Editing a nanobody against a Mycetocola reblochoni ABM domain

The nanobody covers a patch of the ABM domain-containing protein from Mycetocola reblochoni where a helical surface lies beside a strand, with a short loop between them. All structures and outcomes here are computed, and none has been tested experimentally.

Target: MTLLSILDIRVPPERVDDLVSRYVGDGVLEASGALTADLAVDDDGSGRVVVTAVWPDRDAYAAWEESPVRTRFAHAIAAAVEGEITASGRTLELVHRS

Starting nanobody: QVQLAESGGGLVQAGGSLRLSCAASGRTDSILVMGWFRQAPGKERDFVAGINADDGSTYYADSVKGRFTITRDNYKNTLYLQMDSLKPEDTAVYYCKGLVDGGRHGDLTNVWGQGTLVTVSS

A model of the two together, with the target as the first chain:
């Protein structure tokens, strides 16, 4: 069962570039085991950053959630963003792709 | 469920020193970063210092670099802020903060202490 994951991150607007630079520079999405992953920011200059990823199955997503790579990256981005950071995530069953 | 409790605030003369403590309890293994923030009257809450719970790396606001030192005792789950060469502009309520891994789907939440007042007189 193919999964779509969504992670909605909030940081102070002036820290969005720091967060993006960390994601891109560390190559964490490329290392995750996802089939595809995208990092997007609100086009209105807010502090919202969204990560989406497509996974071949629930086991691939579970392996990522339990991964030392993910855990280490979570510590690194939390420490690198001076200011308040929150995040909320969910997974969905992907039932159609074009 | 993480709780944070600050102590060590008080009145000190300019040029003096003070050490703040923050005791963490509950699910402390879920804390990714601990840090100190401060809020002066009529101002926004500002970052002061932080420490990565994984590798112990530290981060400081420019206004406190060289004067303040953040440390953590992992055995006691206690965060410290050593404040030296204090200035009147350091007067604020100081808050301890923990950034906590919510345990699923990448959730992150902030936990705050109640604050401790530091007053630096000229």
């Amino acid at each position: 069962m193919t999964l779509l994951s969504i992670l909605d991150i909030r940081v102070p607007p002036e820290r969005v570039d720091d967060l993006v630079s960390r994601y891109v520079g560390d190559g964490v999405l490329e290392a995750s085991g996802a089939l595809t992953a995208d990092l997007a920011v609100d086009d209105d200059g807010s502090g919202r950053v969204v990560v989406t990823a497509v996974w071949p199955d629930r086991d691939a997503y579970a392996a990522w959630e339990e991964s030392p790579v993910r855990t280490r990256f979570a510590h690194a981005i939390a420490a690198a963003v001076e200011g308040e950071i929150t995040a909320s995530g969910r997974t969905l069953e992907l039932v159609h792709r074009s | 469920q993480v709780q944070l409790a600050e102590s060590g605030g008080g009145l000190v003369q300019a040029g003096g020193s003070l050490r703040l403590s923050c005791a963490a309890s509950g699910r402390t293994d879920s804390i990714l970063v601990m840090g100190w923030f401060r809020q002066a009257p009529g101002k926004e809450r500002d970052f002061v210092a932080g420490i990565n719970a994984d590798d112990g790396s530290t981060y400081y606001a420019d206004s406190v670099k060289g004067r303040f030192t953040i440390t953590r005792d992992n055995y006691k789950n206690t965060l410290y802020l050593q404040m030296d060469s204090l200035k009147p502009e350091d007067t604020a309520v100081y808050y301890c903060k923990g950034l906590v891994d919510g345990g699923r789907h990448g959730d992150l939440t902030n936990v705050w202490g109640q604050g401790t007042l530091v007053t630096v007189s000229s």

Numbering runs sequentially along each chain, without an antibody scheme. At the start, the binder's CDR1 and CDR2 rest on target helix residues Ala74, His75, Ala78 and Ala79, and its framework meets loop residues Glu82 and Gly83. CDR3 follows the target from Glu84 to Thr91 and reaches Tyr61, Glu65 and Arg70. Each step edits the parent sequence, the best design so far.

1. Gly106Ile and Asp107Thr, both in CDR3, rank far worse. Gly106 only grazes target Leu7, Glu65, Arg70 and Ala87, while Asp107 hydrogen-bonds to the backbone of target Gly89. The variant has no reliable placement on the target. Isoleucine may crowd the loop, or threonine may fail to replace the hydrogen bond.

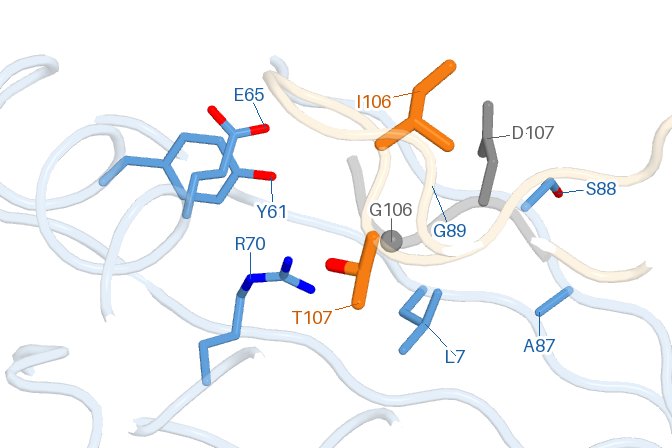
Gly106Ile and Asp107Thr near target Leu7, Glu65, Arg70, Ala87 and Gly89, with old side chains gray, new ones orange and target residues blue. Only one of the repeated predictions is pictured each time, with dashes for its possible hydrogen bonds; only those that persist from model to model count as bonds in the text.

2. With Leu32Asn in CDR1 and Asn110Arg in CDR3, the design is expected to be a far weaker binder. Leu32 lies against target Ala74 and His75, and Asn110 touches target Glu84 and hydrogen-bonds to the Ile85 backbone. The new complex is too uncertain to read, though a polar residue at 32 plausibly suits the helix poorly.

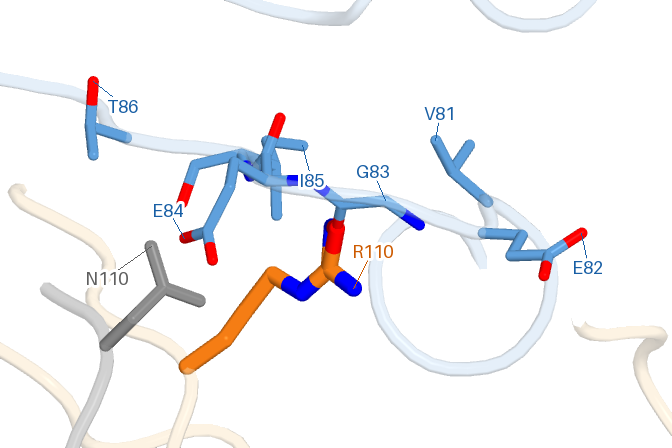
Asn110Arg beside target Gly83, Glu84 and Ile85.

3. The CDR3 edits Leu99Phe and Asp101Glu rank worse. In the parent sequence, Leu99 sits against target Ala78 and Ile85, and Asp101 forms a salt bridge with target Arg70. Glutamate keeps the charge and phenylalanine stays nonpolar, yet no dependable pose emerges. Added size at either position could be responsible.

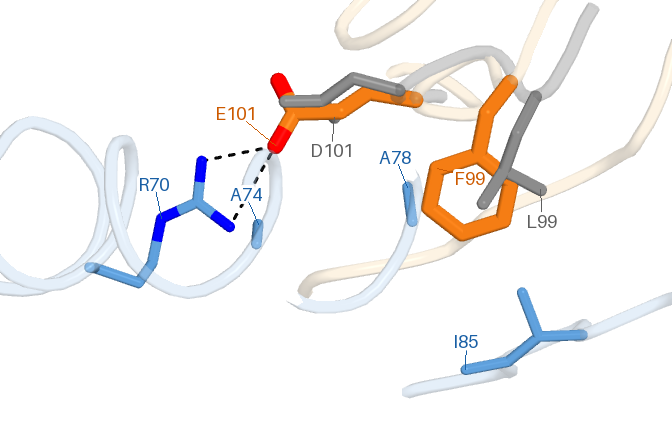
Leu99Phe and Asp101Glu with target Arg70, Ala74, Ala78 and Ile85.

4. Leu32Phe with His105Ile is expected to reduce affinity greatly. His105, in CDR3, hydrogen-bonds to target Tyr61, makes a backbone hydrogen bond with Glu65 and lies across Gly89, Arg90 and Thr91. Isoleucine lacks its flat, polar ring, while phenylalanine adds bulk at the helix. The variant's position is unresolved, leaving either explanation open.

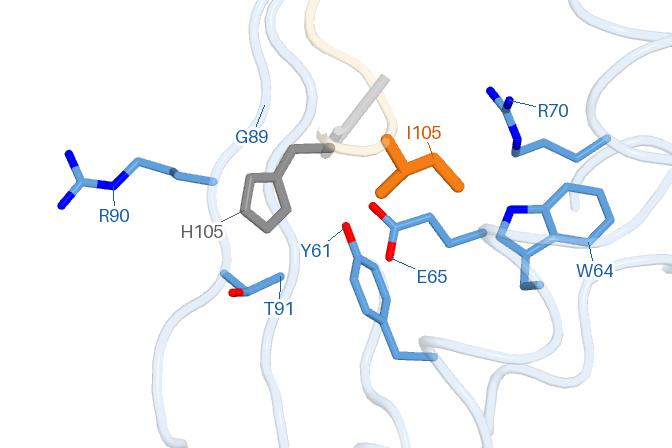
His105Ile among target Tyr61, Glu65, Gly89, Arg90 and Thr91.

5. Tyr59Ala in CDR2 and Leu108Met in CDR3 rank far better. Position 59 trades target Ala79 for Glu82. Leu108 lies along target Ile85, Thr86 and Ala87, whereas Met108 keeps the backbone pairing with Ala87 and reaches helix residues Ala74 and Ala78. Framework Phe47 also gains target Gly83. Flexible methionine may fill the space between strand and helix better, although neither edit is tested alone. This variant becomes the parent sequence.

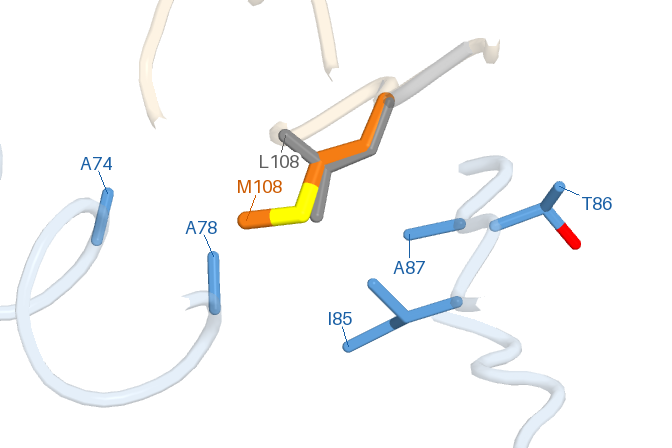
Leu108Met with target Ala74, Ala78, Ile85, Thr86 and Ala87.

6. Leu32Phe, this time with Asp107Tyr, ranks far worse. Aromatic rings replace a leucine resting on target His75 and the aspartate bonded to the target Gly89 backbone, and the nanobody no longer settles into a credible pose. Both positions may be short of room, so Met108 and Ala59 continue without these edits.

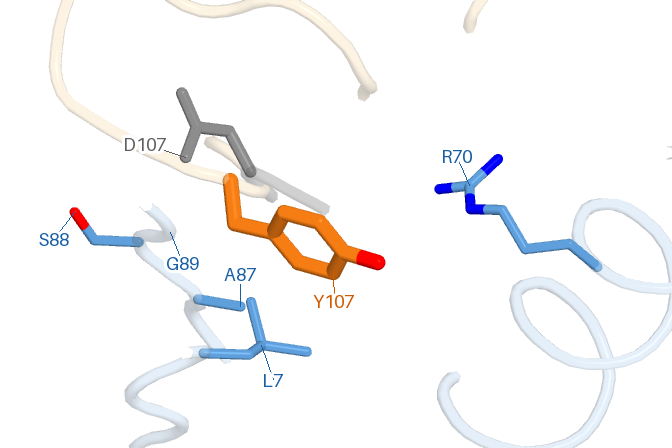
Asp107Tyr, laid onto the earlier design's pose, near target Ala87, Ser88 and Gly89.

7. Val33Ile in CDR1 and His105Gly are expected to give a much weaker binder. Val33 touches target Ala78 and Ala79, but Ile33 keeps only Ala78. Gly105 merely brushes the site that histidine fills, losing the hydrogen bonds to target Tyr61 and Glu65. Binder Phe47, Asn52 and Ala59 also lose contacts. Emptying the histidine site is a likely cost, though the larger residue at 33 may contribute.

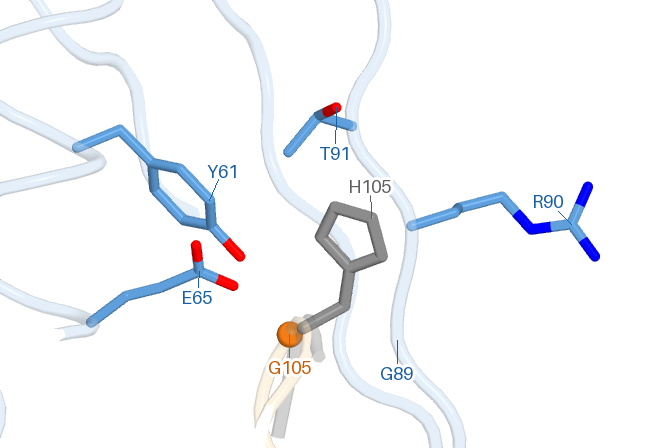
His105Gly with target Tyr61, Glu65, Gly89, Arg90 and Thr91.

8. Ala59Tyr and Asp101Phe are expected to enhance affinity greatly. The restored Tyr59 touches target Glu82, as alanine does. Phe101 gives up the salt bridge and instead lies against target Arg70 and Ala74. Binder Leu32 gains Ala78, Val33 shifts from Ala79 to Gly83, and Lys97 hydrogen-bonds to the Gly83 backbone, while framework Phe37 and Phe47 each lose a loop contact. A ring covering arginine and alanine may be worth more than an exposed charge pair. Both edits enter the parent sequence, and tyrosine's return suggests that Ala59 is dispensable.

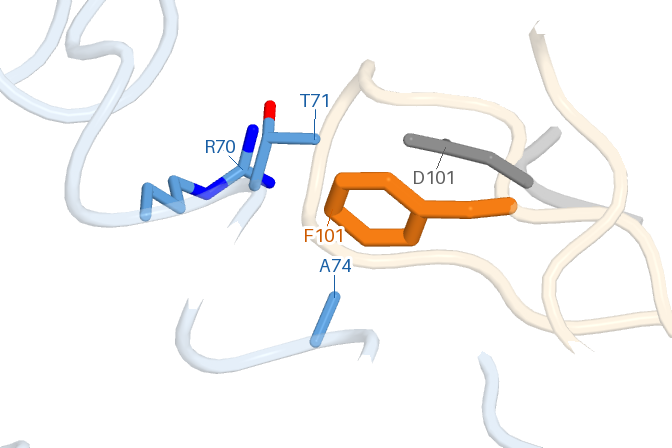
Asp101Phe beside target Arg70, Thr71 and Ala74.

9. Tyr59His and Gly103Gln leave the ranking about the same. Histidine keeps the contact with target Glu82, and Gln103 in CDR3 keeps glycine's backbone hydrogen bond to target Arg70, which needs no particular side chain. The unchanged contacts fit the outcome, and the parent sequence stays.

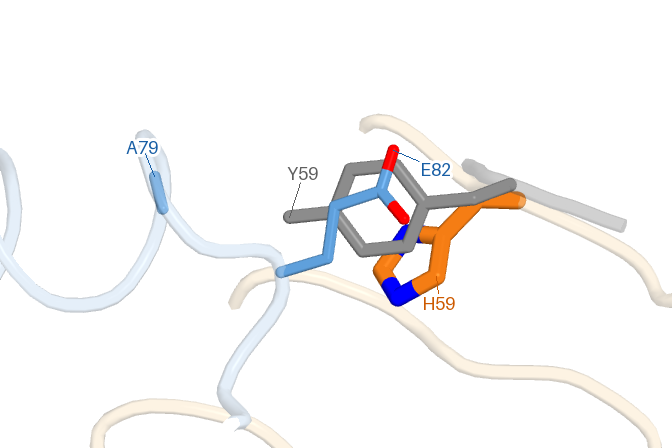
Tyr59His near target Ala79 and Glu82.

10. Leu99Trp with His105Glu ranks far worse. Leu99 now rests on target Gly83 and Ile85, and His105 still bonds to Glu65 and covers Gly89 to Thr91. The variant cannot be placed with confidence. Tryptophan may be too large for the leucine site, and glutamate could be repelled by target Glu65.

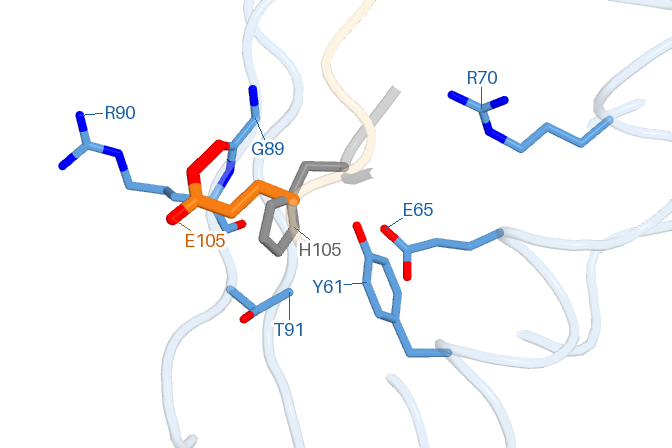
His105Glu among target Tyr61, Glu65, Arg70 and Arg90.

11. A large drop in affinity is expected from Leu32Ile and Gly103Ala. Ile32 keeps target Ala74 and His75 but loses Ala78, and Ala103 no longer holds the bond to Arg70. Binder Val33 and Asn52 lose contacts, Tyr59 slides from Glu82 to Ala79, and Asn110 regains its bond to the Ile85 backbone. Since glutamine is tolerated at 103 in step 9, isoleucine's different branching is the likelier cause, though it is not isolated.

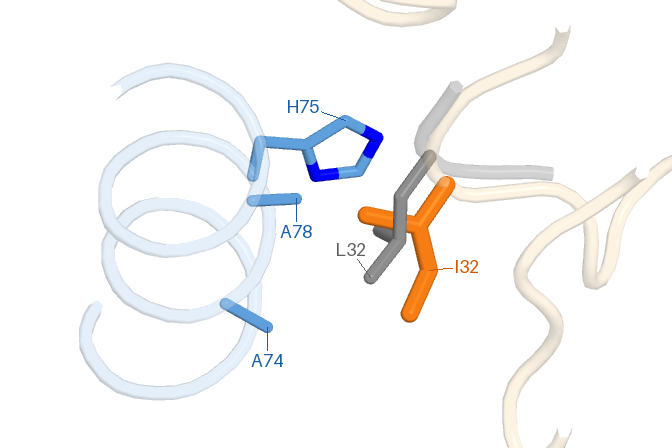
Leu32Ile against target Ala74, His75 and Ala78.

12. Asp54Glu in CDR2 and Phe101Leu rank far worse. The longer Glu54 keeps target His75 and adds Arg72, but Leu101 makes no lasting contact where phenylalanine covers Arg70 and Ala74. Around the target loop, the contacts largely revert to those before step 8, and Lys97 loses its hydrogen bond. Nonpolar character alone appears insufficient at 101.

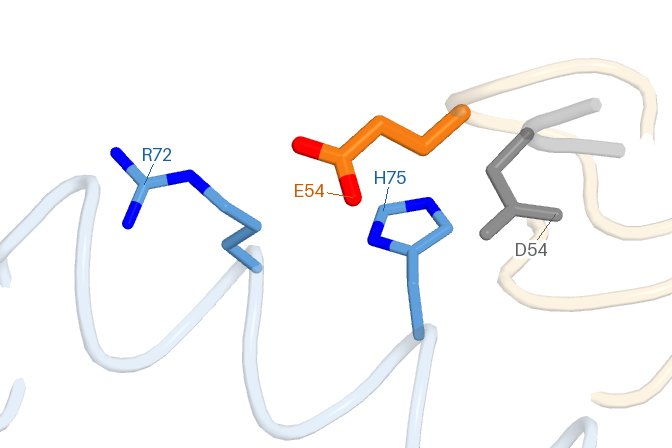
Asp54Glu beside target Arg72 and His75.

13. Phe101Trp and the CDR3 edit Arg104Lys are expected to make a far weaker binder. Trp101 keeps target Arg70 and Ala74 and adds Thr71. Arg104 only skims Glu65 and Arg70, and lysine skims just Glu65. Elsewhere, binder Val33 and Leu99 shift from Gly83 toward the helix, Phe37 regains Gly83, and Met108 loses Ile85. The larger ring may displace the nanobody, but the contacts do not clearly explain so large a drop.

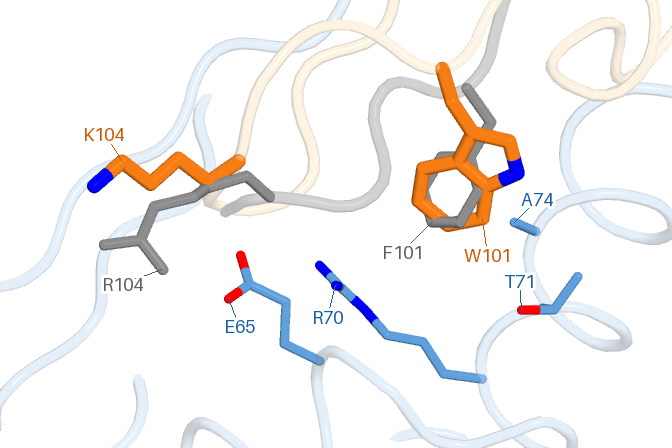
Phe101Trp and Arg104Lys with target Glu65, Arg70, Thr71 and Ala74.

14. The variant carrying Leu32Val and Leu99Arg ranks far worse. The shorter Val32 loses target Ala74. Arg99 keeps Ile85 and hydrogen-bonds to the backbones of Ala78, Val81 and Gly83. Binder Asp54 gains a hydrogen bond to His75 and Lys97 a salt bridge with Glu84, while Val33, Asn52 and Tyr59 each lose a contact. The new polar bonds may not repay the lost packing and the cost of burying a charge.

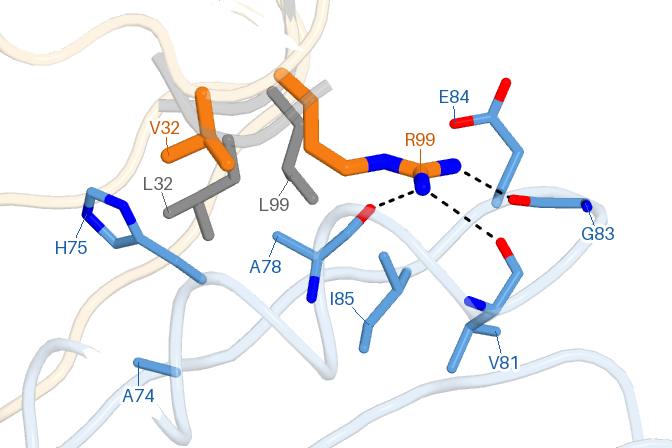
Leu99Arg and Leu32Val with target Ala74, His75, Ala78, Val81, Gly83 and Ile85.

15. Lys97Met in CDR3 and His105Asn are expected to reduce affinity. Met97 touches target Gly83 but cannot make lysine's hydrogen bond to it. Asn105 keeps the backbone bond with Glu65 and gains a hydrogen bond to Tyr61, yet covers only Gly89 and Arg90, missing Thr91. Either loss could account for the result.

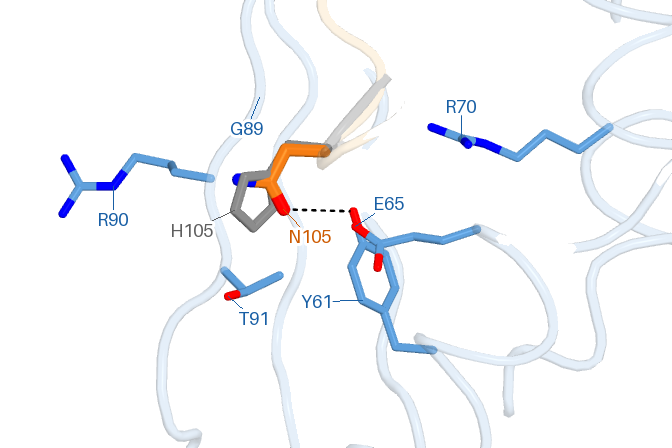
His105Asn with target Tyr61, Glu65, Gly89, Arg90 and Thr91.

16. Arg104Asn and His105Gln rank worse. Asn104 remains, like arginine, at the fringe of target Glu65 and Arg70. Gln105 keeps the bond to Glu65 and the contacts with Gly89 and Arg90, but again misses Thr91. An amide seems to be only a partial substitute for the histidine ring.

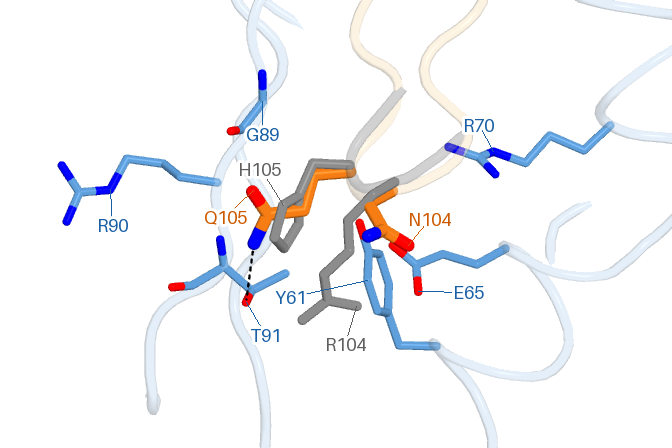
His105Gln and Arg104Asn near target Tyr61, Glu65, Arg70, Arg90 and Thr91.

The best design comes from step 8 and differs from the start by Asp101Phe and Leu108Met. It ranks far better than the starting nanobody, and its interface is predicted with confidence.

Final nanobody: QVQLAESGGGLVQAGGSLRLSCAASGRTDSILVMGWFRQAPGKERDFVAGINADDGSTYYADSVKGRFTITRDNYKNTLYLQMDSLKPEDTAVYYCKGLVFGGRHGDMTNVWGQGTLVTVSS

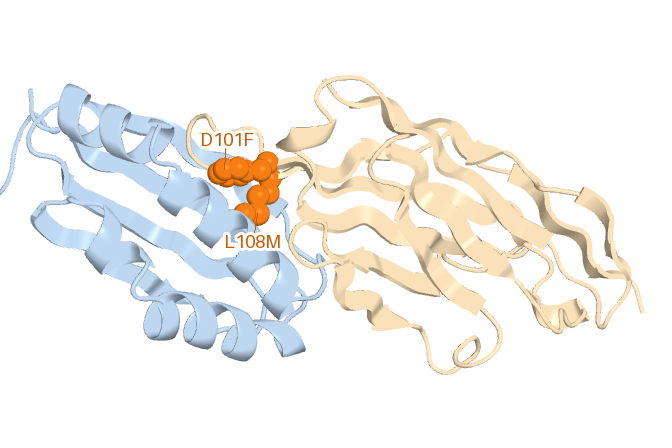
The final complex, with the target pale blue, the binder pale orange and side chains that differ from the start as orange spheres.

The predictions favor a binder that lays well-fitted nonpolar side chains on this target's helix and follows its strand with hydrogen bonds. Because the edits come in pairs, each preference is an inference. At the helix, they favor Phe101 over target Arg70 and Ala74, Leu32 over Ala74, His75 and Ala78, and Val33 beside Ala78. Flexible Met108 spans helix and strand while pairing with the Ala87 backbone. At the loop, Leu99 covers target Gly83 and Ile85, and Lys97 bonds to Gly83. Farther along the strand, Asp107 bonds to Gly89, and the neutral or weakly charged ring of His105 covers Gly89 to Thr91. Positions 59 and 103 allow some variation.

The predictions argue against aromatic or charged residues at 99, reshaping Leu32, replacing His105 or Asp107, and using leucine or tryptophan at 101. Extra hydrogen bonds and salt bridges are not favored when they come at the expense of this packing.